Designing a minibinder against a ferritin-like protein

The target is a ferritin-like domain-containing protein from Bacillales.

Target sequence: MALVGELTAIRFYRRLMDMAPNAEHREQIEHAYKDEHKHYRMFAHLYFRLTGRRPDVQPMTVTFATYEEGLKKAFYDEVEAAELYRDTQLLTRSQTIRDIFYEAMTDEMEHAARFSFIYHQL

Starting binder sequence: MSKKEKIEEIIRYLNNAILSIEIQIEILKEDADDPEGKEEREKAIERLEAEQKELEERVKKLKKQ

Modelled complex:
């Protein structure tokens, strides 16, 4: 779910940025958007290290009618992603793997906070 | 959405879950040489491998439709 979730978020957040009502909203979403690219690269590299293969993944489509609806969904997606990355971090004692998932987990928690903050302005 | 498109979306979801399980198994295997928690790790891997097989079989059935 990590690789697919990151690709899905990249496309989803690009659309949200295009629908943002002002520069502040766009900038907050853009921060998360850039981090999702970073996460995808981190996870793709880890996948190759663990398996010797490049991931063959396709993003899922996210459907929503309004900016407000999409932003709310993005918030929940970030909370769920943070929980997944925490649980994955806890599977191992490998510091390298734990650091990757800790960085992703804390970024997702930050994104949820950003989305909640701008959602409250609507 | 057509029946065919719904089936394809389900297959994508299942393949994504299978990939996630594969990653978890490989992460657990990184600690294979650690005697602490060995039994719990082996049980977790077995459970994940069983779940992976179940999902792979579901994908196989859906592709026959």
């Amino acid at each position: 779910m990590a690789l697919v979730g990151e690709l899905t978020a990249i496309r989803f957040y690009r659309r949200l940025m295009d629908m943002a009502p002002n520069a502040e909203h766009r900038e907050q979403i853009e921060h998360a958007y850039k981090d999702e690219h970073k996460h995808y690269r981190m996870f793709a590299h880890l996948y190759f290290r663990l398996t010797g293969r490049r991931p063959d993944v396709q993003p899922m489509t996210v459907t929503f009618a309004t900016y407000e609806e999409g932003l709310k969904k993005a918030f929940y997606d970030e909370v769920e992603a943070a929980e997944l990355y925490r649980d994955t971090q806890l599977l191992t004692r490998s510091q390298t793997i734990r650091d990757i998932f800790y960085e992703a987990m804390t970024d997702e928690m930050e994104h949820a906070a950003r989305f909640s903050f701008i959602y409250h302005q609507l | 959405m057509s029946k065919k498109e719904k089936i394809e979306e389900i297959i994508r979801y299942l393949n994504n879950a299978i990939l996630s399980i594969e990653i978890q198994i490989e992460i657990l295997k990184e600690d294979a040489d650690d005697p602490e928690g060995k039994e719990e790790r082996e049980k977790a891997i077995e459970r994940l491998e069983a779940e992976q097989k179940e999902l792979e079989e579901r994908v196989k059935k859906l592709k026959k439709q």

All structures and binding outcomes here are computed predictions, not measurements.

Problem 1. In the starting design, our first parent, binder Tyr13 grazes target Met1 and Met60, Ser20 touches Met1 and hydrogen-bonds to its backbone, and Arg41 has no steady contact. Would Tyr13→Glu + Ser20→Asp + Arg41→Trp be expected to raise or lower binding?

Solution. Lower it, most likely. The variant has no reliable modelled pose, so contacts cannot show which mutation is responsible.

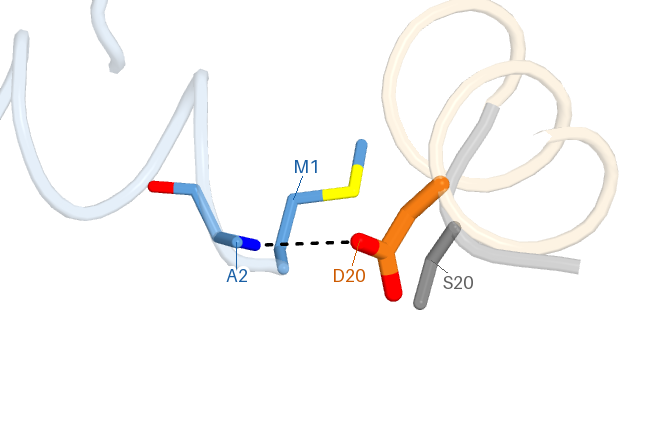
Ser20→Asp near target Met1 and Ala2, with the old side chain gray, the new one orange and target residues blue. In every panel, a dashed line is a polar contact in that particular model; the discussion ignores those that don't recur across predictions.

Problem 2. Binder Asp34, in the loop between the helices, forms a salt bridge with target Arg93. Would Asp34→Ser be a step backward?

Solution. Yes, predicted binding worsens, and the binder's placement becomes uncertain. Neutral serine cannot form a salt bridge, which suggests that the charge pair helps anchor the loop.

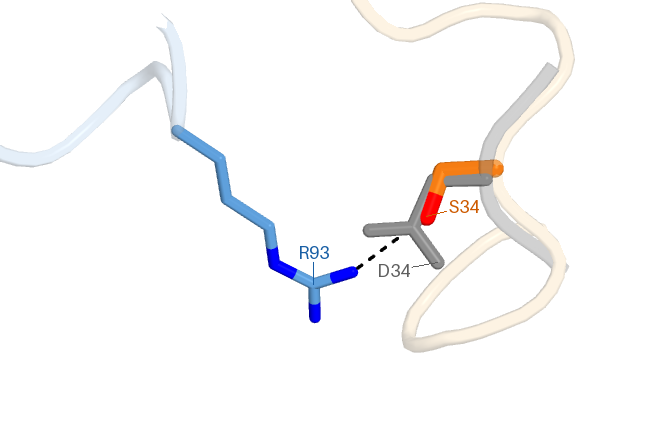
Asp34→Ser beside target Arg93.

Problem 3. Asn16, on the binder's first helix, rests against target Val4. Would Asn16→Phe be considered an affinity-maturing mutation?

Solution. No, it erodes predicted affinity. No convincing pose emerges; perhaps the ring is too bulky for a site that accommodates a small polar amide.

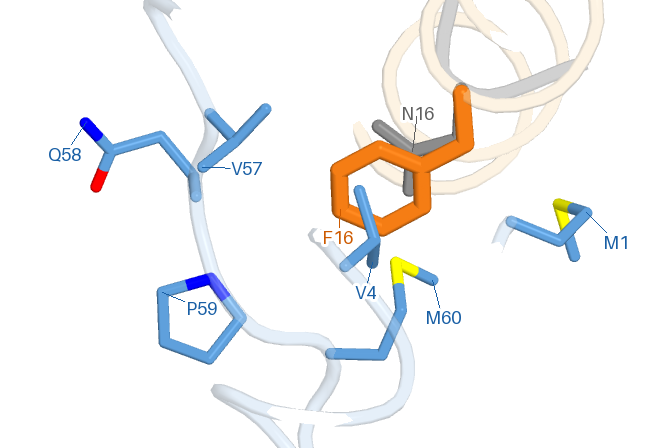
Asn16→Phe laid onto the parent's pose, near target Val4, Val57, Gln58 and Met60.

Problem 4. Binder Glu26 and Glu30 touch target Leu50, and Glu30 also meets target Ile97 and pairs with Arg49. Binder Glu36 pairs with target Arg93. Is predicted binding enhanced by Glu26→Ile + Glu30→Met + Glu36→Asp?

Solution. No, it is diminished, with no dependable pose. Losing the charge at position 30 or shortening the acid at 36 may outweigh any added hydrophobic packing.

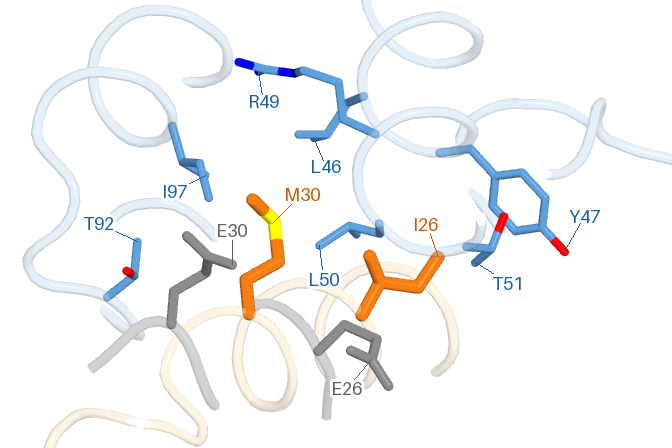
Glu30→Met and Glu26→Ile near target Arg49, Leu50 and Ile97.

Problem 5. Binder Glu22 hydrogen-bonds to target Tyr47 and forms a salt bridge with Arg53. Binder Ile23 leans on that tyrosine, and Glu30 pairs with target Arg49. Would Glu22→Ser + Ile23→Ser + Glu30→Asp be expected to raise or lower binding?

Solution. Lower it, most likely. The binder cannot be placed with confidence. All three side chains shrink, so they plausibly fall short of their partners.

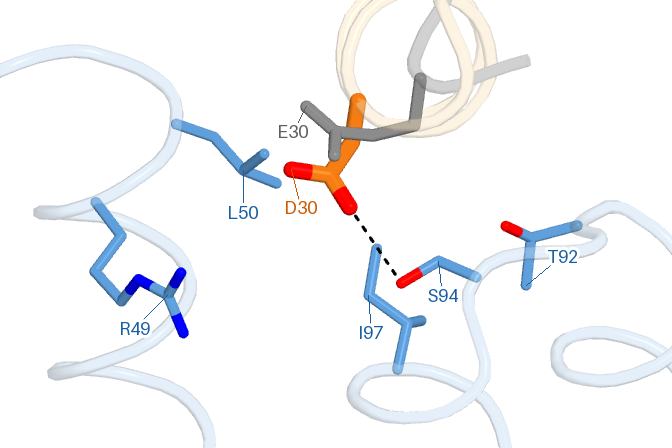
Glu30→Asp near target Arg49, Leu50 and Ile97.

Problem 6. Tyr13, on the binder's first helix, only brushes target Met1 and Met60. Would Tyr13→His be a step backward?

Solution. No, the prediction is more like standing still. His13 settles against target Met60, but exchanging rings here seems to matter little. The parent stays.

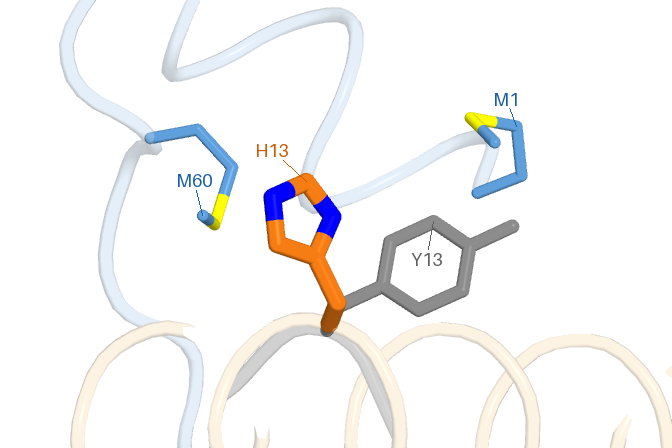
Tyr13→His beside target Met1 and Met60.

Problem 7. Binder Leu19 lies against target Tyr47, while Glu22 engages target Tyr47 and Arg53, and Glu36 pairs with target Arg93. Would Leu19→Val + Glu22→Tyr + Glu36→Gly count as affinity maturation?

Solution. No, it erodes computed affinity and leaves the pose unresolved. Removing acids that face target arginines is a likely cost, although no mutation is tested alone.

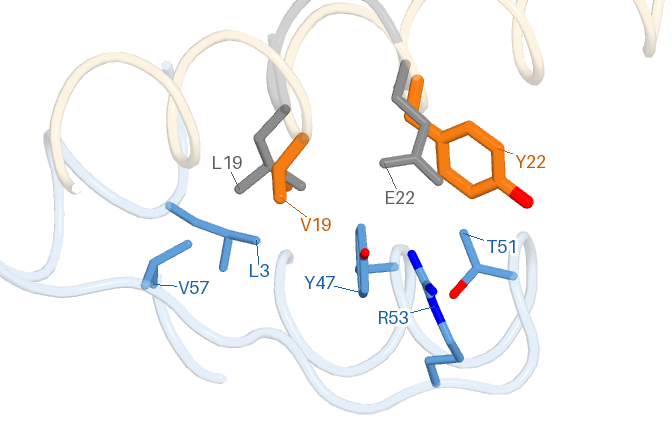
Leu19→Val and Glu22→Tyr near target Tyr47, Arg53 and Val57.

Problem 8. Glu9, early in the binder's first helix, skims target Met60. Is predicted binding enhanced by Glu9→Asp?

Solution. No, it is essentially unaltered. Asp9 keeps the charge and the faint contact, suggesting a peripheral position. The starting design remains the parent.

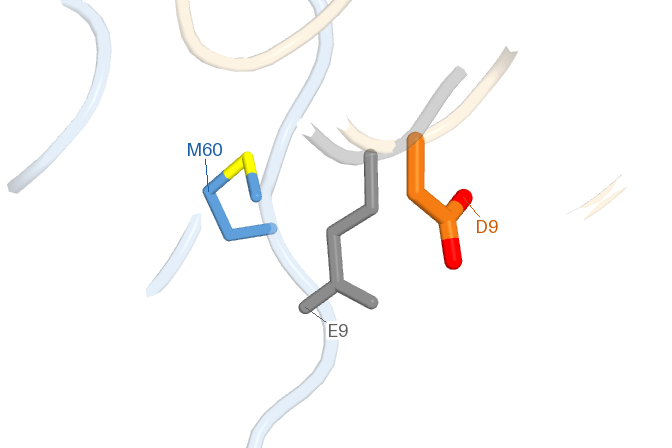
Glu9→Asp beside target Met60.

Problem 9. Binder Ser20 hydrogen-bonds to the backbone of target Met1, and Ile23 touches target Tyr47. In the binder's loop, Asp31 hydrogen-bonds to target Thr92 and the Arg93 backbone. Would Ser20→Asp + Ile23→Phe + Asp31→Gly be expected to raise or lower binding?

Solution. Raise it, most likely, and by a large predicted margin. This variant becomes the parent.

Binder Asp20 now hydrogen-bonds to the backbone of target Leu3 and Val4. These lie at the start of a helix, where exposed NH groups suit a negative side chain, so the aspartate probably caps that helix. Binder Phe23 reaches target Ala2, Leu3, Phe43, Leu46 and Tyr47, apparently filling a hydrophobic pocket better than isoleucine. Binder Asn16 also gains a hydrogen bond to the backbone of target Gln58.

In exchange, binder Gly31 gives up the old hydrogen bonds and merely grazes target Arg93, and Glu30 loses its salt bridge with target Arg49. No single mutation can take the credit, and Ser20→Asp also appears in the losing step 1, so its company matters.

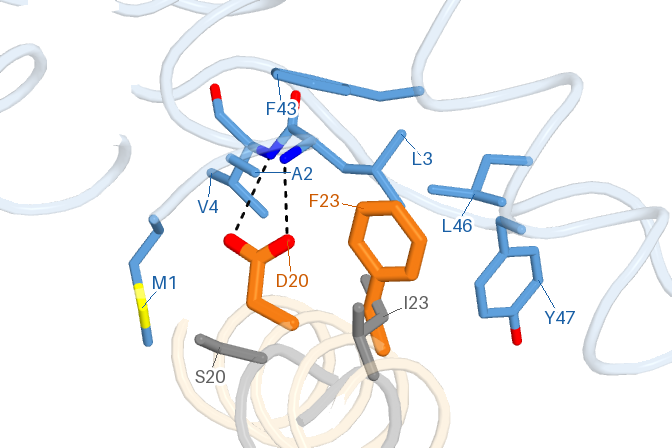
Ile23→Phe and Ser20→Asp among target Met1 to Val4, Phe43, Leu46 and Tyr47.

Problem 10. Binder Asn16 holds the backbone of target Gln58, Asp20 holds that of target Leu3 and Val4, and Glu22 engages target Tyr47 and Arg53. Would Asn16→Leu + Asp20→Asn + Glu22→Arg be a step backward?

Solution. Yes, predicted binding worsens greatly. Leu16 touches target Val4 and Val57 but lacks the hydrogen bond. Asn20 bonds to the backbone of target Ala2 instead, and Arg22 finds no steady partner. A weaker helix cap and repulsion from target Arg53 could both contribute.

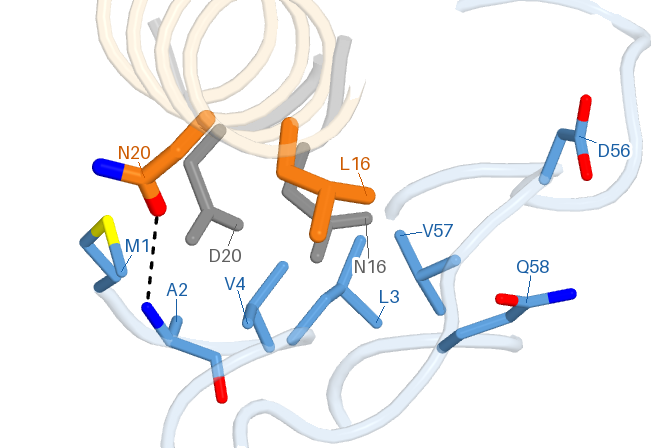
Asp20→Asn and Asn16→Leu near target Ala2, Leu3, Val4, Val57 and Gln58.

Problem 11. Leu19, on the binder's first helix, contacts target Tyr47, Pro55, Asp56 and Val57. Would Leu19→Thr be considered an affinity-maturing mutation?

Solution. Yes, it matures predicted affinity and is carried into the new parent. Thr19 keeps only target Tyr47 and Val57, while binder Asp20 gains packing against target Leu3, and binder Arg12 against target Gln58. The smaller side chain may let its neighbors seat better.

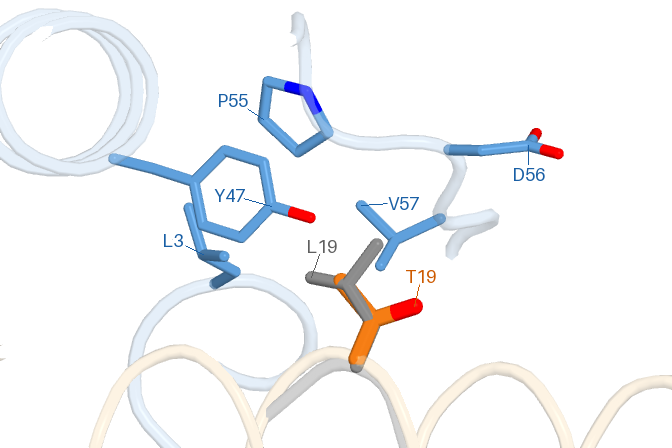
Leu19→Thr near target Tyr47, Pro55, Asp56 and Val57.

Problem 12. Binder Glu22 bonds to target Tyr47 and Arg53, Asp34 forms a salt bridge with target Arg93, and Glu36 lies along that arginine. Is predicted binding enhanced by Glu22→Thr + Asp34→Tyr + Glu36→Asp?

Solution. No, it is diminished. Thr22 still touches target Tyr47, and Tyr34 target Arg93, which Asp36 scarcely reaches. The hydrogen bond and salt bridges are gone, and packing alone seems a poor substitute.

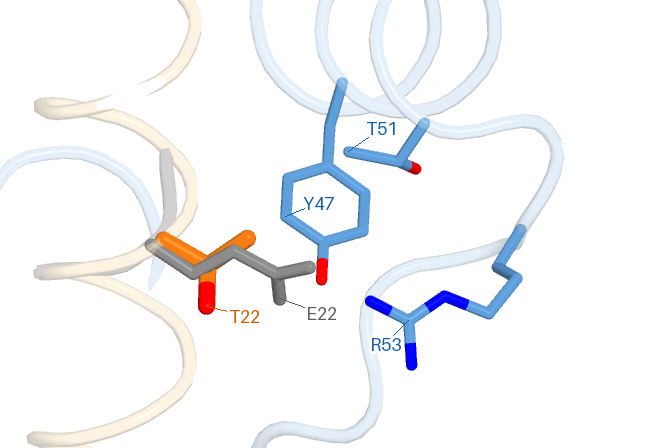
Glu22→Thr near target Tyr47, Thr51 and Arg53.

Problem 13. Asp33, in the binder's loop, makes no lasting target contact. Would Asp33→Pro be expected to raise or lower binding?

Solution. Lower it, most likely. Pro33 has no steady partner either, but binder Glu36 loses its packing against target Arg93, and binder Arg12 against target Gln58. Proline restricts the backbone and may reshape the loop.

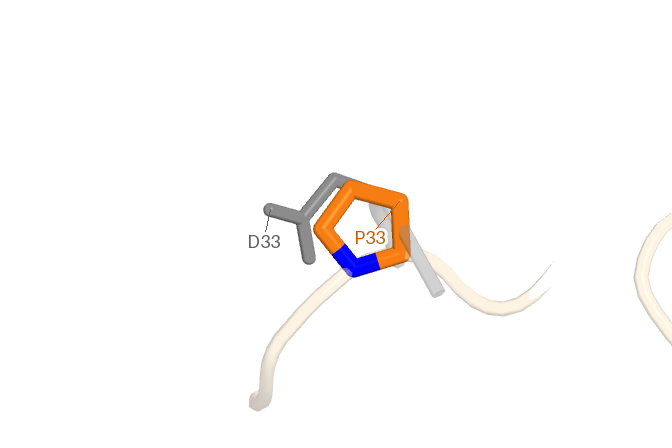
Asp33→Pro, with no target residue close enough to draw.

Problem 14. Binder Asp20 bonds to the start of the target's first helix, and Glu30 touches target Leu50 and Ile97. Arg41, on the binder's second helix, lies against target Arg93. Would Asp20→Lys + Glu30→Ile + Arg41→Met be a step backward?

Solution. Yes, modelled binding worsens sharply, and no trustworthy pose remains. Lysine is a poor match for the partially positive start of a helix, making it a suspect, though the other mutations may share the blame.

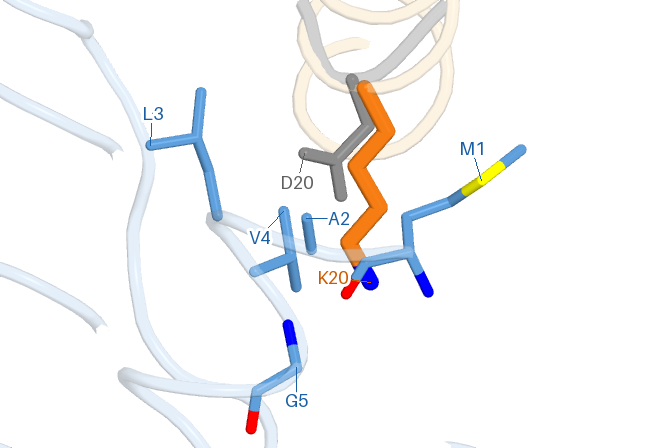
Asp20→Lys laid onto the parent's pose, near target Met1 to Gly5.

Problem 15. Binder Thr19 touches target Tyr47 and Val57, Glu30 touches target Leu50 and Ile97, and Glu36 touches target Arg93. Would Thr19→Ile + Glu30→Ser + Glu36→Tyr count as affinity maturation?

Solution. No, it erodes predicted affinity. Ile19 and Tyr36 keep the same partners, while Ser30 only brushes its surroundings. Lost packing at position 30 is one plausible cause.

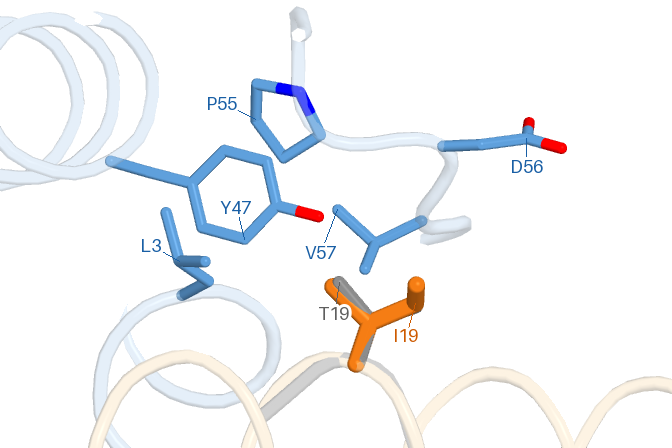
Thr19→Ile near target Leu3, Tyr47 and Val57.

Problem 16. Binder Arg41 rests against target Arg93, although both are positive. Is predicted binding enhanced by Arg41→Trp?

Solution. No, it is greatly diminished. Trp41 makes no steady target contact. Elsewhere, binder Gln24 loses its hydrogen bond to target Thr88, and binder Asp20 and Ile27 lose packing against target Leu3 and Ile97, respectively. The bulky ring may shift how the binder sits, outweighing any relief from repulsion. It might also have contributed to the loss in step 1.

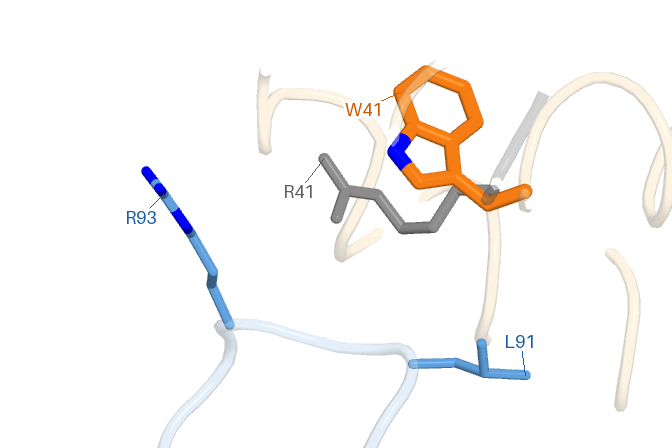
Arg41→Trp near target Leu91 and Arg93.

Problem 17. Glu36, in the binder's loop, lies along target Arg93. Would Glu36→Gln be expected to raise or lower binding?

Solution. Neither; predicted binding is about unchanged, and the parent stays. Gln36 keeps the contact and adds a hydrogen bond to that arginine, suggesting that a negative charge is dispensable here.

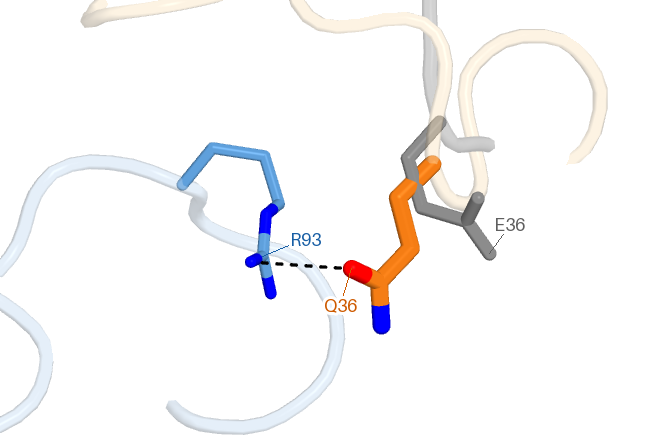
Glu36→Gln beside target Arg93.

The best design comes from step 11. It carries Leu19→Thr + Ser20→Asp + Ile23→Phe + Asp31→Gly, has a confidently modelled interface, and is predicted to bind far better than the start.

Final binder sequence: MSKKEKIEEIIRYLNNAITDIEFQIEILKEGADDPEGKEEREKAIERLEAEQKELEERVKKLKKQ

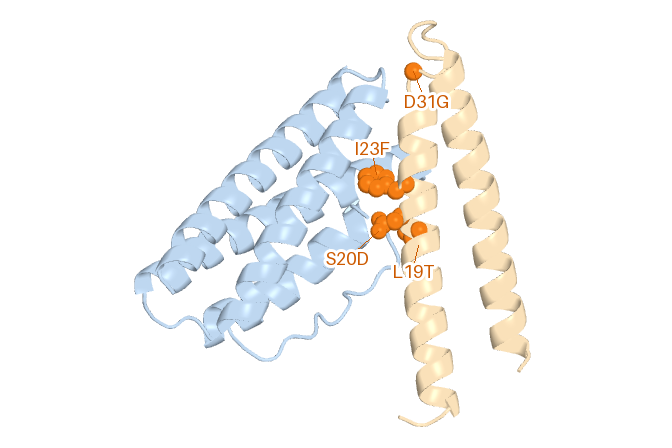
The final complex, with the target pale blue, the binder pale orange and side chains that differ from the start as orange spheres.

The predictions favor a binder whose first helix combines hydrophobic packing with well-placed polar groups. They point to an aromatic ring at position 23 for the pocket around target Phe43 and Tyr47, and an aspartate at 20 for the backbone of target Leu3 and Val4, although neither is tested alone. Threonine is preferred to leucine at 19. The best model also keeps a small amide at 16 for the backbone of target Gln58, a glutamate at 22 for target Tyr47 and Arg53, and aliphatic side chains at 27 and 28 for the patch around target Leu91, Ile97 and Phe101.

Beyond that helix, the predictions favor an acid at binder position 34 facing target Arg93, glutamate or glutamine at 36, and, more tentatively, keeping Glu30 and Arg41. They disfavor phenylalanine at 16, proline at 33 and tryptophan at 41. Combined mutations also warn against positive charges at 20 and 22, and against shortening the side chains at 22 and 30.